Q: How does a nanobody grip a site where greasy side chains, charges of both signs and exposed backbone lie close together? That is the problem on this target, a protein called tail component, or possibly one domain of it.

Target sequence: MDLVEQVYEALAKDTKLTELLADGKEGIRADLTSYSGRYPVLCYQVISDVPHLFGDDLELARRVTVQISVLTRNGSDAEIVVRVQKIMNSLGWTRESTNRIMDGKIRVTVIRFIVAEVEYE

Starting nanobody: QVQLQESGGGLVQAGGSLRLSCTYSGQGFRNYVMGWFRQAPGKERETVATIFNNPSSTQYADAVKGRFTISRDNAKDTVYLEMNSLKPEDTAVYYCASYSVLSYSPTPDNWGQGTQVTVSS

In silico complex, binder last:
């Protein structure tokens, strides 16, 4: 199971998180292009996947950044954000940043997480 | 404050086995990349093995592949190095170290004090 599948499965299996989403686990999306459901909804994306050096012998690994966007309308996203952070932390991902923007009436909380692993083939 | 404490070093005959442990004190052990390094007299410190914050992901120096196994127990905040088929050239001080995935430096953020491994012929 690749990293993105592991992230999806962990989010989708967490009932405390899915109960907070308007469409349950169907609201955990790789993209929103064809999504016609309601808010709150999550979107997860790999936004960086780059080689990275660990150790003094110049061996390469990959440093992967996943962005999780929490989209809400007319309500607080705080409980969802906390739950996402707990799930990702339990998988070993390190939170890099959290940023909030408004897109019209929609609040978008963008959370970025980083993990390292051996370079895949 | 992050502290790393190695144990399990000692004197062993060539062909023997030894298991090193490194106990991590502090927050966020599961989010760190962990490594074992070694330094023989008159040589530069070298990477021996790395276990990533995706723990199915490991790397080994060529000289130890097939003989050494790195593992971690996130419930006990401990990383291990199982050393089999030991050779006199494995004689060194072995160091445990941790890396933050938020750092772009290829060198560890924290180091243990080291444990001596001596392999007699």
């Amino acid at each position: 199971m690749d990293l993105v599948e592991q992230v999806y499965e962990a989010l989708a299996k967490d009932t405390k998180l899915t109960e907070l989403l308007a469409d349950g686990k169907e609201g955990i999306r790789a993209d929103l292009t064809s999504y016609s459901g309601r808010y709150p909804v999550l979107c997860y994306q790999v936004i960086s996947d780059v080689p990275h050096l660990f150790g003094d012998d110049l061996e390469l690994a990959r440093r992967v950044t996943v962005q999780i966007s929490v989209l809400t309308r007319n309500g607080s996203d705080a409980e969802i954000v906390v739950r996402v952070q707990k799930i990702m932390n339990s998988l070993g991902w390190t939170r890099e940043s959290t940023n909030r923007i408004m897109d019209g009436k929609i609040r978008v909380t963008v959370i970025r997480f980083i993990v390292a692993e051996v370079e895949y083939e | 404050q992050v502290q790393l404490q190695e144990s399990g070093g000692g004197l062993v005959q060539a062909g023997g086995s030894l298991r090193l442990s490194c106990t991590y004190s502090g927050q966020g052990f599961r989010n760190y990349v962990m490594g074992w390094f070694r330094q023989a007299p008159g040589k530069e410190r070298e990477t021996v093995a790395t276990i990533f914050n995706n723990p199915s992901s490991t790397q080994y120096a060529d000289a130890v592949k097939g003989r050494f196994t790195i593992s971690r127990d996130n419930a006990k905040d401990t990383v291990y190095l199982e050393m089999n088929s030991l050779k006199p050239e494995d004689t060194a001080v072995y160091y445990c170290a941790s890396y933050s995935v938020l750092s772009y430096s290829p060198t560890p953020d924290n180091w243990g004090q080291g444990t001596q491994v001596t392999v007699s012929s």

A: It has to cover the nonpolar patches while finding partners for the polar groups it buries. Every structure and outcome here is computed, each effect being judged from a predicted interface with no laboratory measurement. Numbering runs sequentially along each chain and follows no antibody scheme. Each variant is built on and compared with the incumbent, the best design so far.

Q: What happens with leucine 102 to methionine, in the binder's CDR3?

A: Predicted affinity decreases. Leu102 rests against the target's Thr94 and Glu96, whereas the methionine variant cannot be placed reliably. The site may prefer leucine's shape to a longer, more flexible chain.

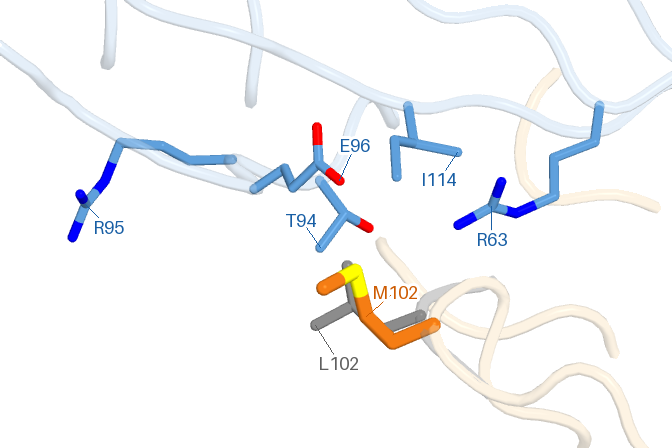
Leucine 102 to methionine near target Thr94 and Glu96, with the old side chain gray, the new one orange and target residues blue. In every panel, a dashed line is a polar contact in that particular model; the description keeps to bonds found in a majority of the models.

Q: And tyrosine 104 to aspartate, in the same loop?

A: Predicted affinity increases. Tyr104 lies against the target's Arg63 and hydrogen-bonds to it. Aspartate forms a salt bridge instead, and the opposite charge probably suits arginine better. The binder's framework Thr47 also gains hydrogen bonds to target Asp57. This variant becomes the incumbent.

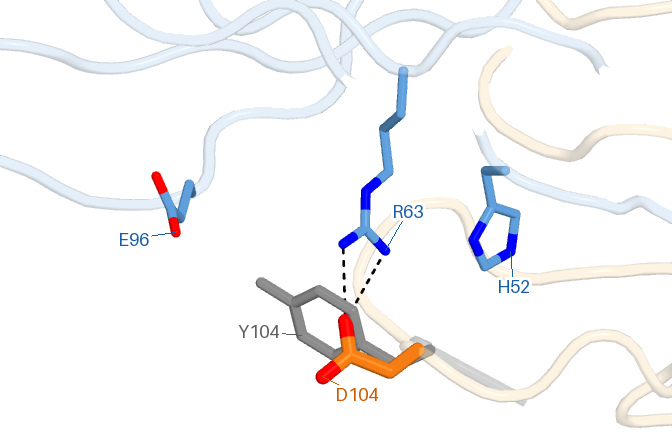
Tyrosine 104 to aspartate, with target His52, Arg63 and Glu96.

Q: What about arginine 30 to lysine in CDR1, with asparagine 54 to serine in CDR2?

A: The pair is predicted to be tolerated, with no clear gain, so the incumbent stays. Lysine keeps both arginine's charge and its contact with target Asn89. Binder position 54 trades a hydrogen bond to target Glu117 for one to the Leu91 backbone.

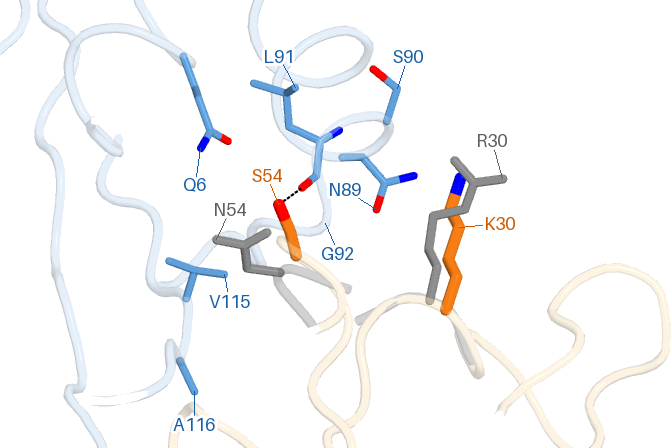
Arginine 30 to lysine and asparagine 54 to serine, near target Asn89, Ser90 and Leu91.

Q: How does glutamine 59 to threonine fare, in CDR2?

A: It comes out behind in the prediction. Gln59 touches the target's Leu58 and Val118 and hydrogen-bonds to the backbone of its Glu59. Threonine retains only Val118, apparently being too short to reach the rest.

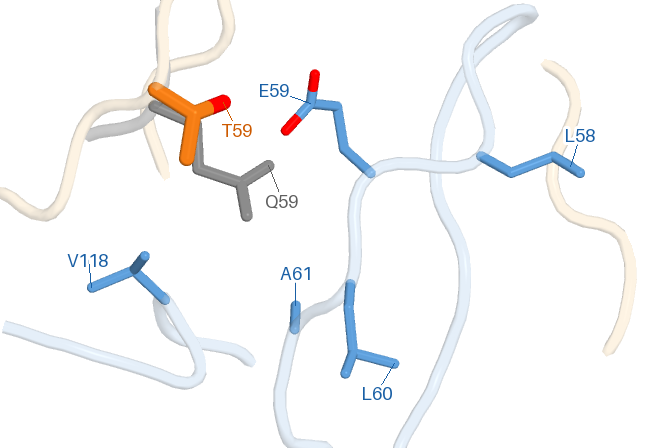
Glutamine 59 to threonine, with target Leu58, Glu59 and Val118.

Q: And serine 57 to asparagine with threonine 58 to asparagine, also in CDR2?

A: The modelled interaction gets weaker. Ser57 sits against target Glu117 and hydrogen-bonds to the Val118 backbone, while its replacement merely leans on Val118. Binder position 58 loses its faint touch on that valine. The lost bond may matter, but the two substitutions cannot be separated.

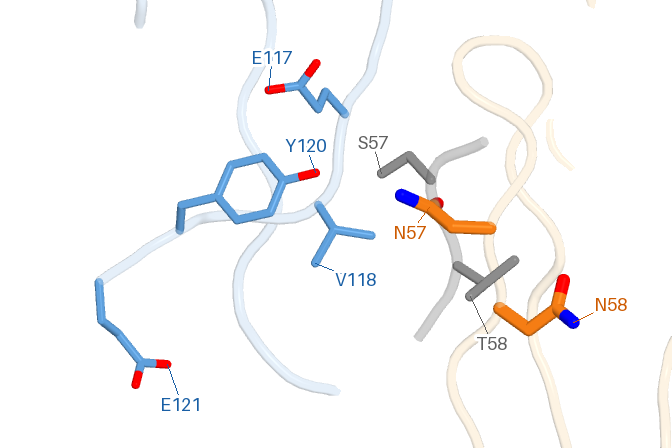
Serine 57 and threonine 58, each to asparagine, near target Glu117 and Val118.

Q: What does tyrosine 99 to valine do, in CDR3?

A: Predicted affinity is far lower. Tyr99 lies against target Phe54 and hydrogen-bonds to the Gly55 backbone. With valine, no dependable binding geometry emerges, plausibly because a small branched group cannot replace the ring's broad face.

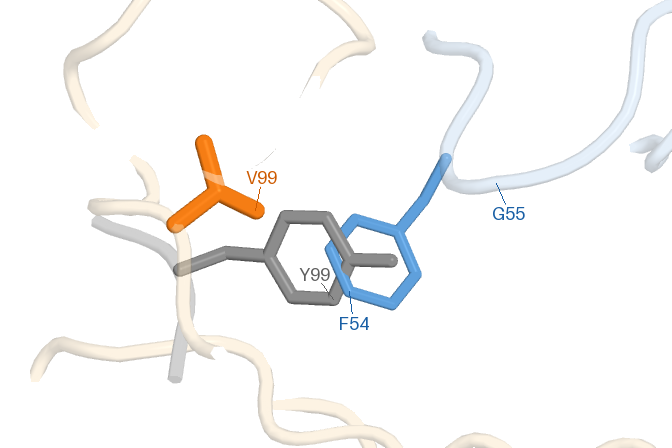
Tyrosine 99 to valine, with target Phe54 and Gly55.

Q: What of tyrosine 99 to aspartate, with leucine 102 to isoleucine?

A: This is predicted to be severely damaging. The old contacts with target Phe54, Gly55, Thr94 and Glu96 give way to an uncertain placement. A charge beside Phe54 is probably costly, though isoleucine's different branching could also contribute.

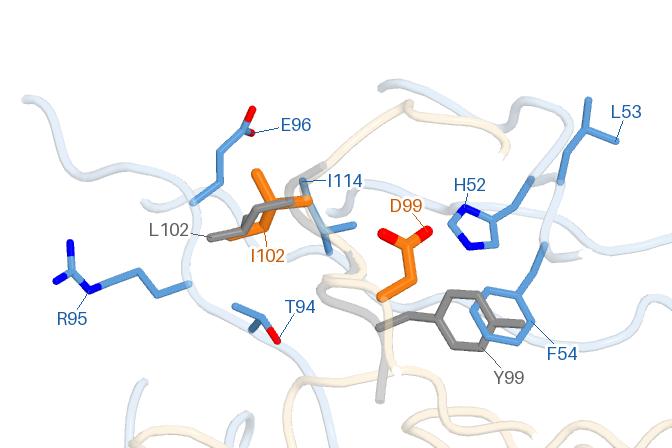
Tyrosine 99 to aspartate and leucine 102 to isoleucine, with target Phe54, Thr94 and Glu96.

Q: And arginine 30 to isoleucine, in CDR1?

A: It comes out ahead in the prediction and is carried forward. Arginine touches target Asn89, whereas isoleucine settles against Ser90 and Gly92. A compact nonpolar group may fit there better than a long charged one, even though the binder's Asn54 loses its bond to target Glu117.

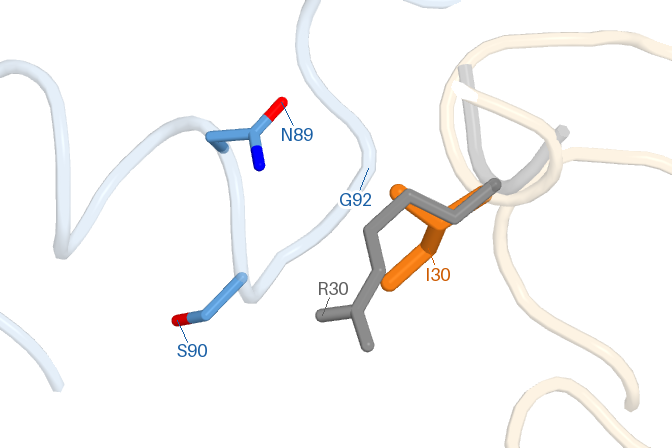
Arginine 30 to isoleucine, with target Asn89, Ser90 and Gly92.

Q: How about serine 103 to glycine, in CDR3?

A: Predicted affinity decreases sharply. Both residues only graze target His52 and Arg63, so local contacts do not explain it. Farther away, binder Thr47 loses its bonds to target Asp57. Glycine may loosen the shape of CDR3.

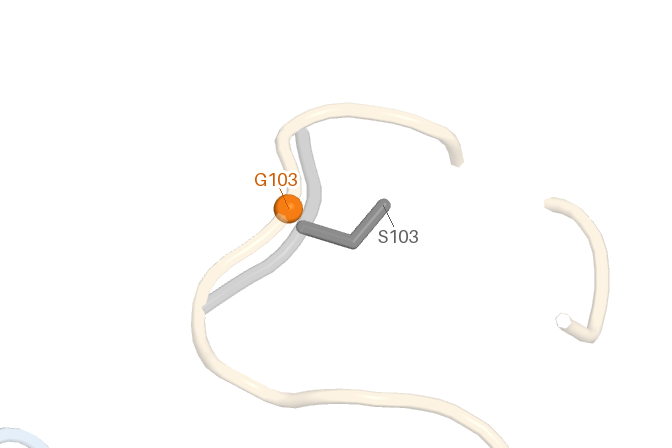
Serine 103 to glycine, with no target residue close enough to draw.

Q: And valine 33 to alanine, in CDR1?

A: The modelled interaction gets much weaker. Val33 presses against target Phe54, and the alanine variant has no trustworthy placement. Removing two methyl groups probably leaves a gap beside that ring.

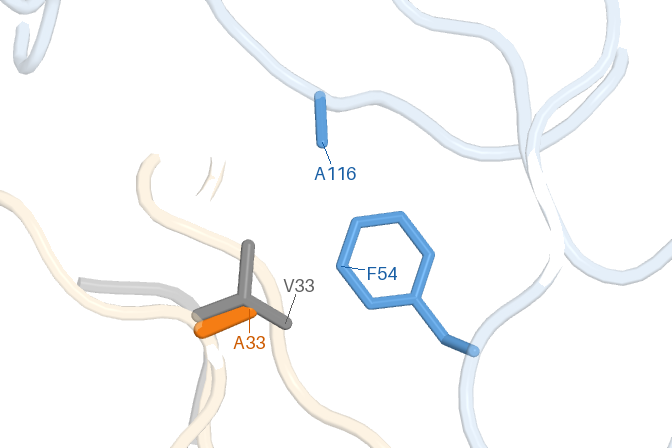
Valine 33 to alanine, with target Phe54 and Ala116.

Q: What follows from asparagine 53 to glycine, in CDR2?

A: Predicted affinity is about unchanged, and the incumbent stays. Asn53 hydrogen-bonds to the backbone of target Gly92 and Ala116 and touches Val115, while glycine makes no lasting contact. Those bonds may only repay the cost of taking the amide out of water. Binder Thr47 loses its bonds to target Asp57 here too, so that loss alone need not be damaging.

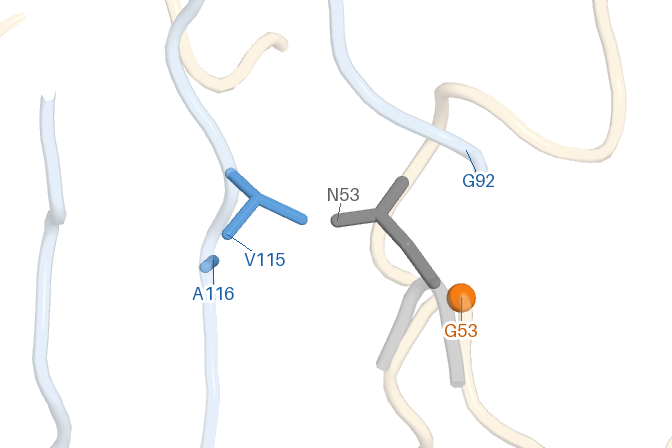
Asparagine 53 to glycine, with target Gly92, Val115 and Ala116.

Q: And phenylalanine 52 to tryptophan, next door?

A: It falls far behind in the prediction. Phe52 nestles among target Phe54, Ala61, Ala116, Glu117 and Val118. Tryptophan yields no convincing complex, which suggests that this hollow has no room for a larger ring system.

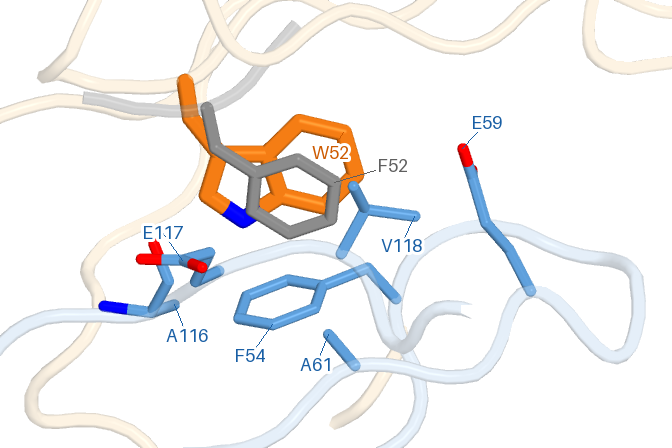
Phenylalanine 52 to tryptophan, among target Phe54, Ala61, Ala116, Glu117 and Val118.

Q: What about aspartate 104 to glutamine with serine 105 to threonine, in CDR3?

A: Predicted affinity is lower. The salt bridge to target Arg63 disappears, and binder position 105 skims target His52 either way. Losing the charge fits the earlier result at 104, although threonine's share is unknown.

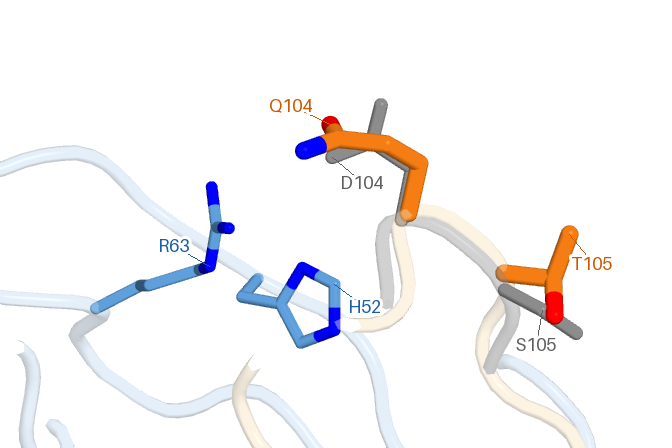
Aspartate 104 to glutamine and serine 105 to threonine, with target His52 and Arg63.

Q: And asparagine 53 to serine in CDR2, with tyrosine 99 to phenylalanine in CDR3?

A: The pair is predicted to be advantageous and becomes the incumbent. Ser53 keeps the bond to the target's Gly92 backbone but gives up Ala116 and Val115. Phe99 still covers target Phe54 and Gly55 without tyrosine's hydrogen bond, so the ring seems to matter more than the hydroxyl. Binder Val101 gains contact with target Ala116, and binder Gln59 bonds to the target's Leu60 backbone. Neither substitution can take the credit alone.

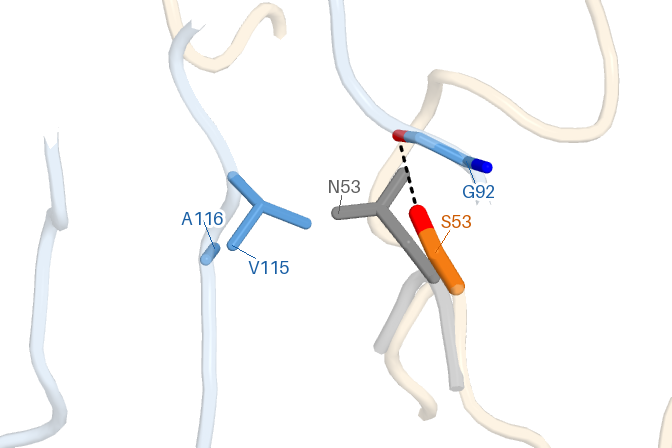
Asparagine 53 to serine, with target Gly92, Val115 and Ala116.

Q: How does serine 103 to tyrosine fare?

A: Predicted affinity decreases. Tyrosine brushes target His52 and Arg63 as lightly as serine does, but the binder's neighboring Asp104 loses its salt bridge. As with glycine, the effect may pass through the loop's shape.

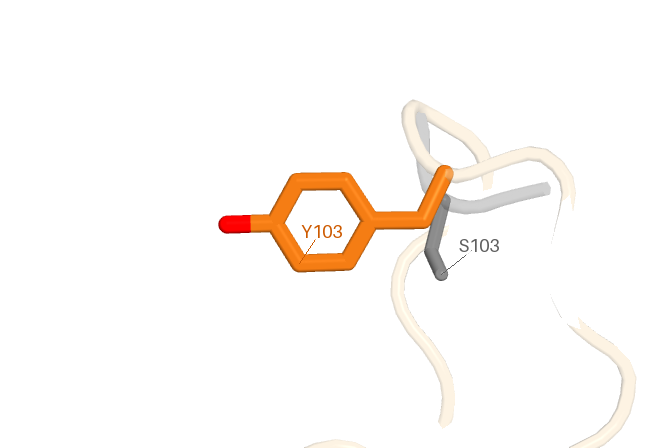
Serine 103 to tyrosine, with no target residue close enough to draw.

Q: And isoleucine 30 to arginine, with serine 103 to proline?

A: The modelled interaction gets far weaker. Arginine gives up isoleucine's contact with target Gly92, and binder Asn31 loses its bond to that glycine's backbone. Proline hardly meets the target but constrains CDR3. Earlier variants suggest that both substitutions could contribute.

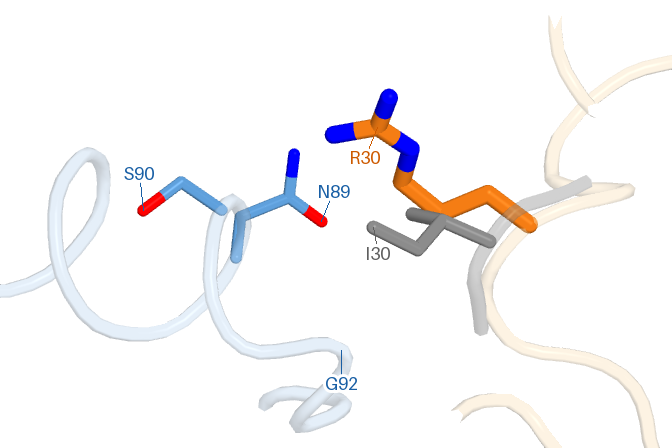
Isoleucine 30 to arginine, with target Asn89, Ser90 and Gly92.

Q: What does phenylalanine 99 to tryptophan do?

A: It comes out behind in the prediction. Phenylalanine contacts target Phe54 and Gly55, while tryptophan keeps only Phe54. A single six-membered ring appears to fit this target loop better.

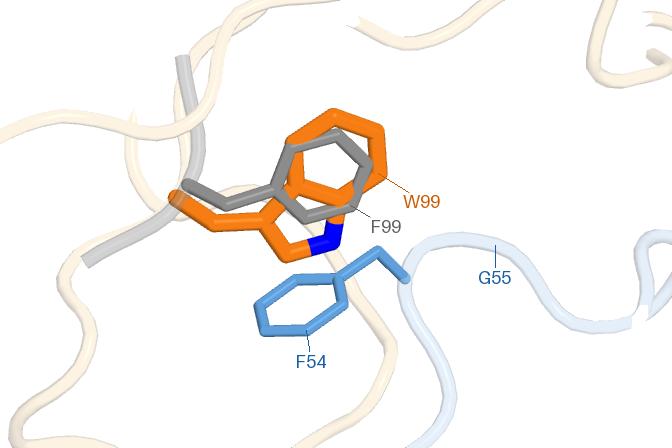
Phenylalanine 99 to tryptophan, with target Phe54 and Gly55.

Q: And valine 33 to isoleucine?

A: Predicted affinity is lower. Isoleucine keeps target Phe54 and also reaches Ala116, but the binder's Asn31, Gln59 and Ser105 lose hydrogen bonds to the target. The added bulk may nudge the binder out of place. Together with alanine, this suggests a space sized for valine.

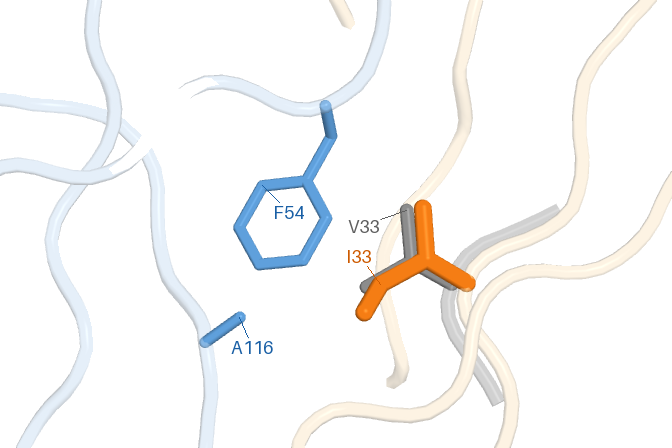
Valine 33 to isoleucine, with target Phe54 and Ala116.

Q: Which design is best overall?

A: The one carrying arginine 30 to isoleucine, asparagine 53 to serine, tyrosine 99 to phenylalanine and tyrosine 104 to aspartate. Its predicted affinity is far higher than the starting design's, and its interface is modelled with confidence.

Final sequence: QVQLQESGGGLVQAGGSLRLSCTYSGQGFINYVMGWFRQAPGKERETVATIFSNPSSTQYADAVKGRFTISRDNAKDTVYLEMNSLKPEDTAVYYCASFSVLSDSPTPDNWGQGTQVTVSS

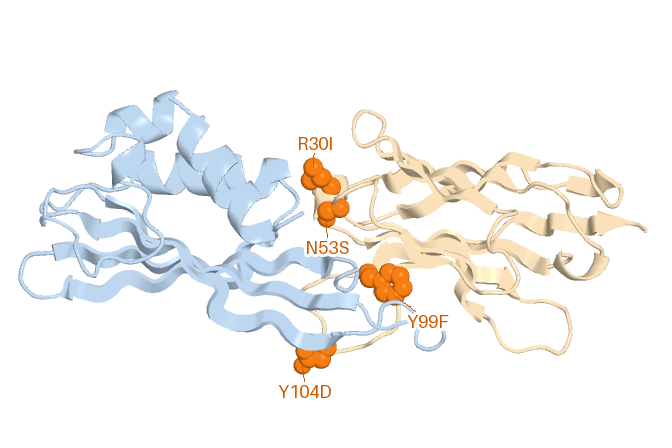
The final complex, with the target pale blue, the binder pale orange and side chains that differ from the start as orange spheres.

Q: So what does this target want from a binder?

A: The predictions favor a closely fitted nonpolar cluster around target Phe54, made of the binder's Val33, Phe52 and a six-membered ring at 99. They also favor an acid at binder 104 facing target Arg63, isoleucine at 30 beside target Gly92, and leucine at 102 against target Thr94 and Glu96. Binder Gln59 supplies the reach to bond with target backbone, and Ser103 is best kept despite its slight contact. Binder position 53 accepts small residues.

The predictions argue against tryptophan at binder 52 or 99, losing the ring at 99, resizing Val33, shortening Gln59 and removing the charge at 104.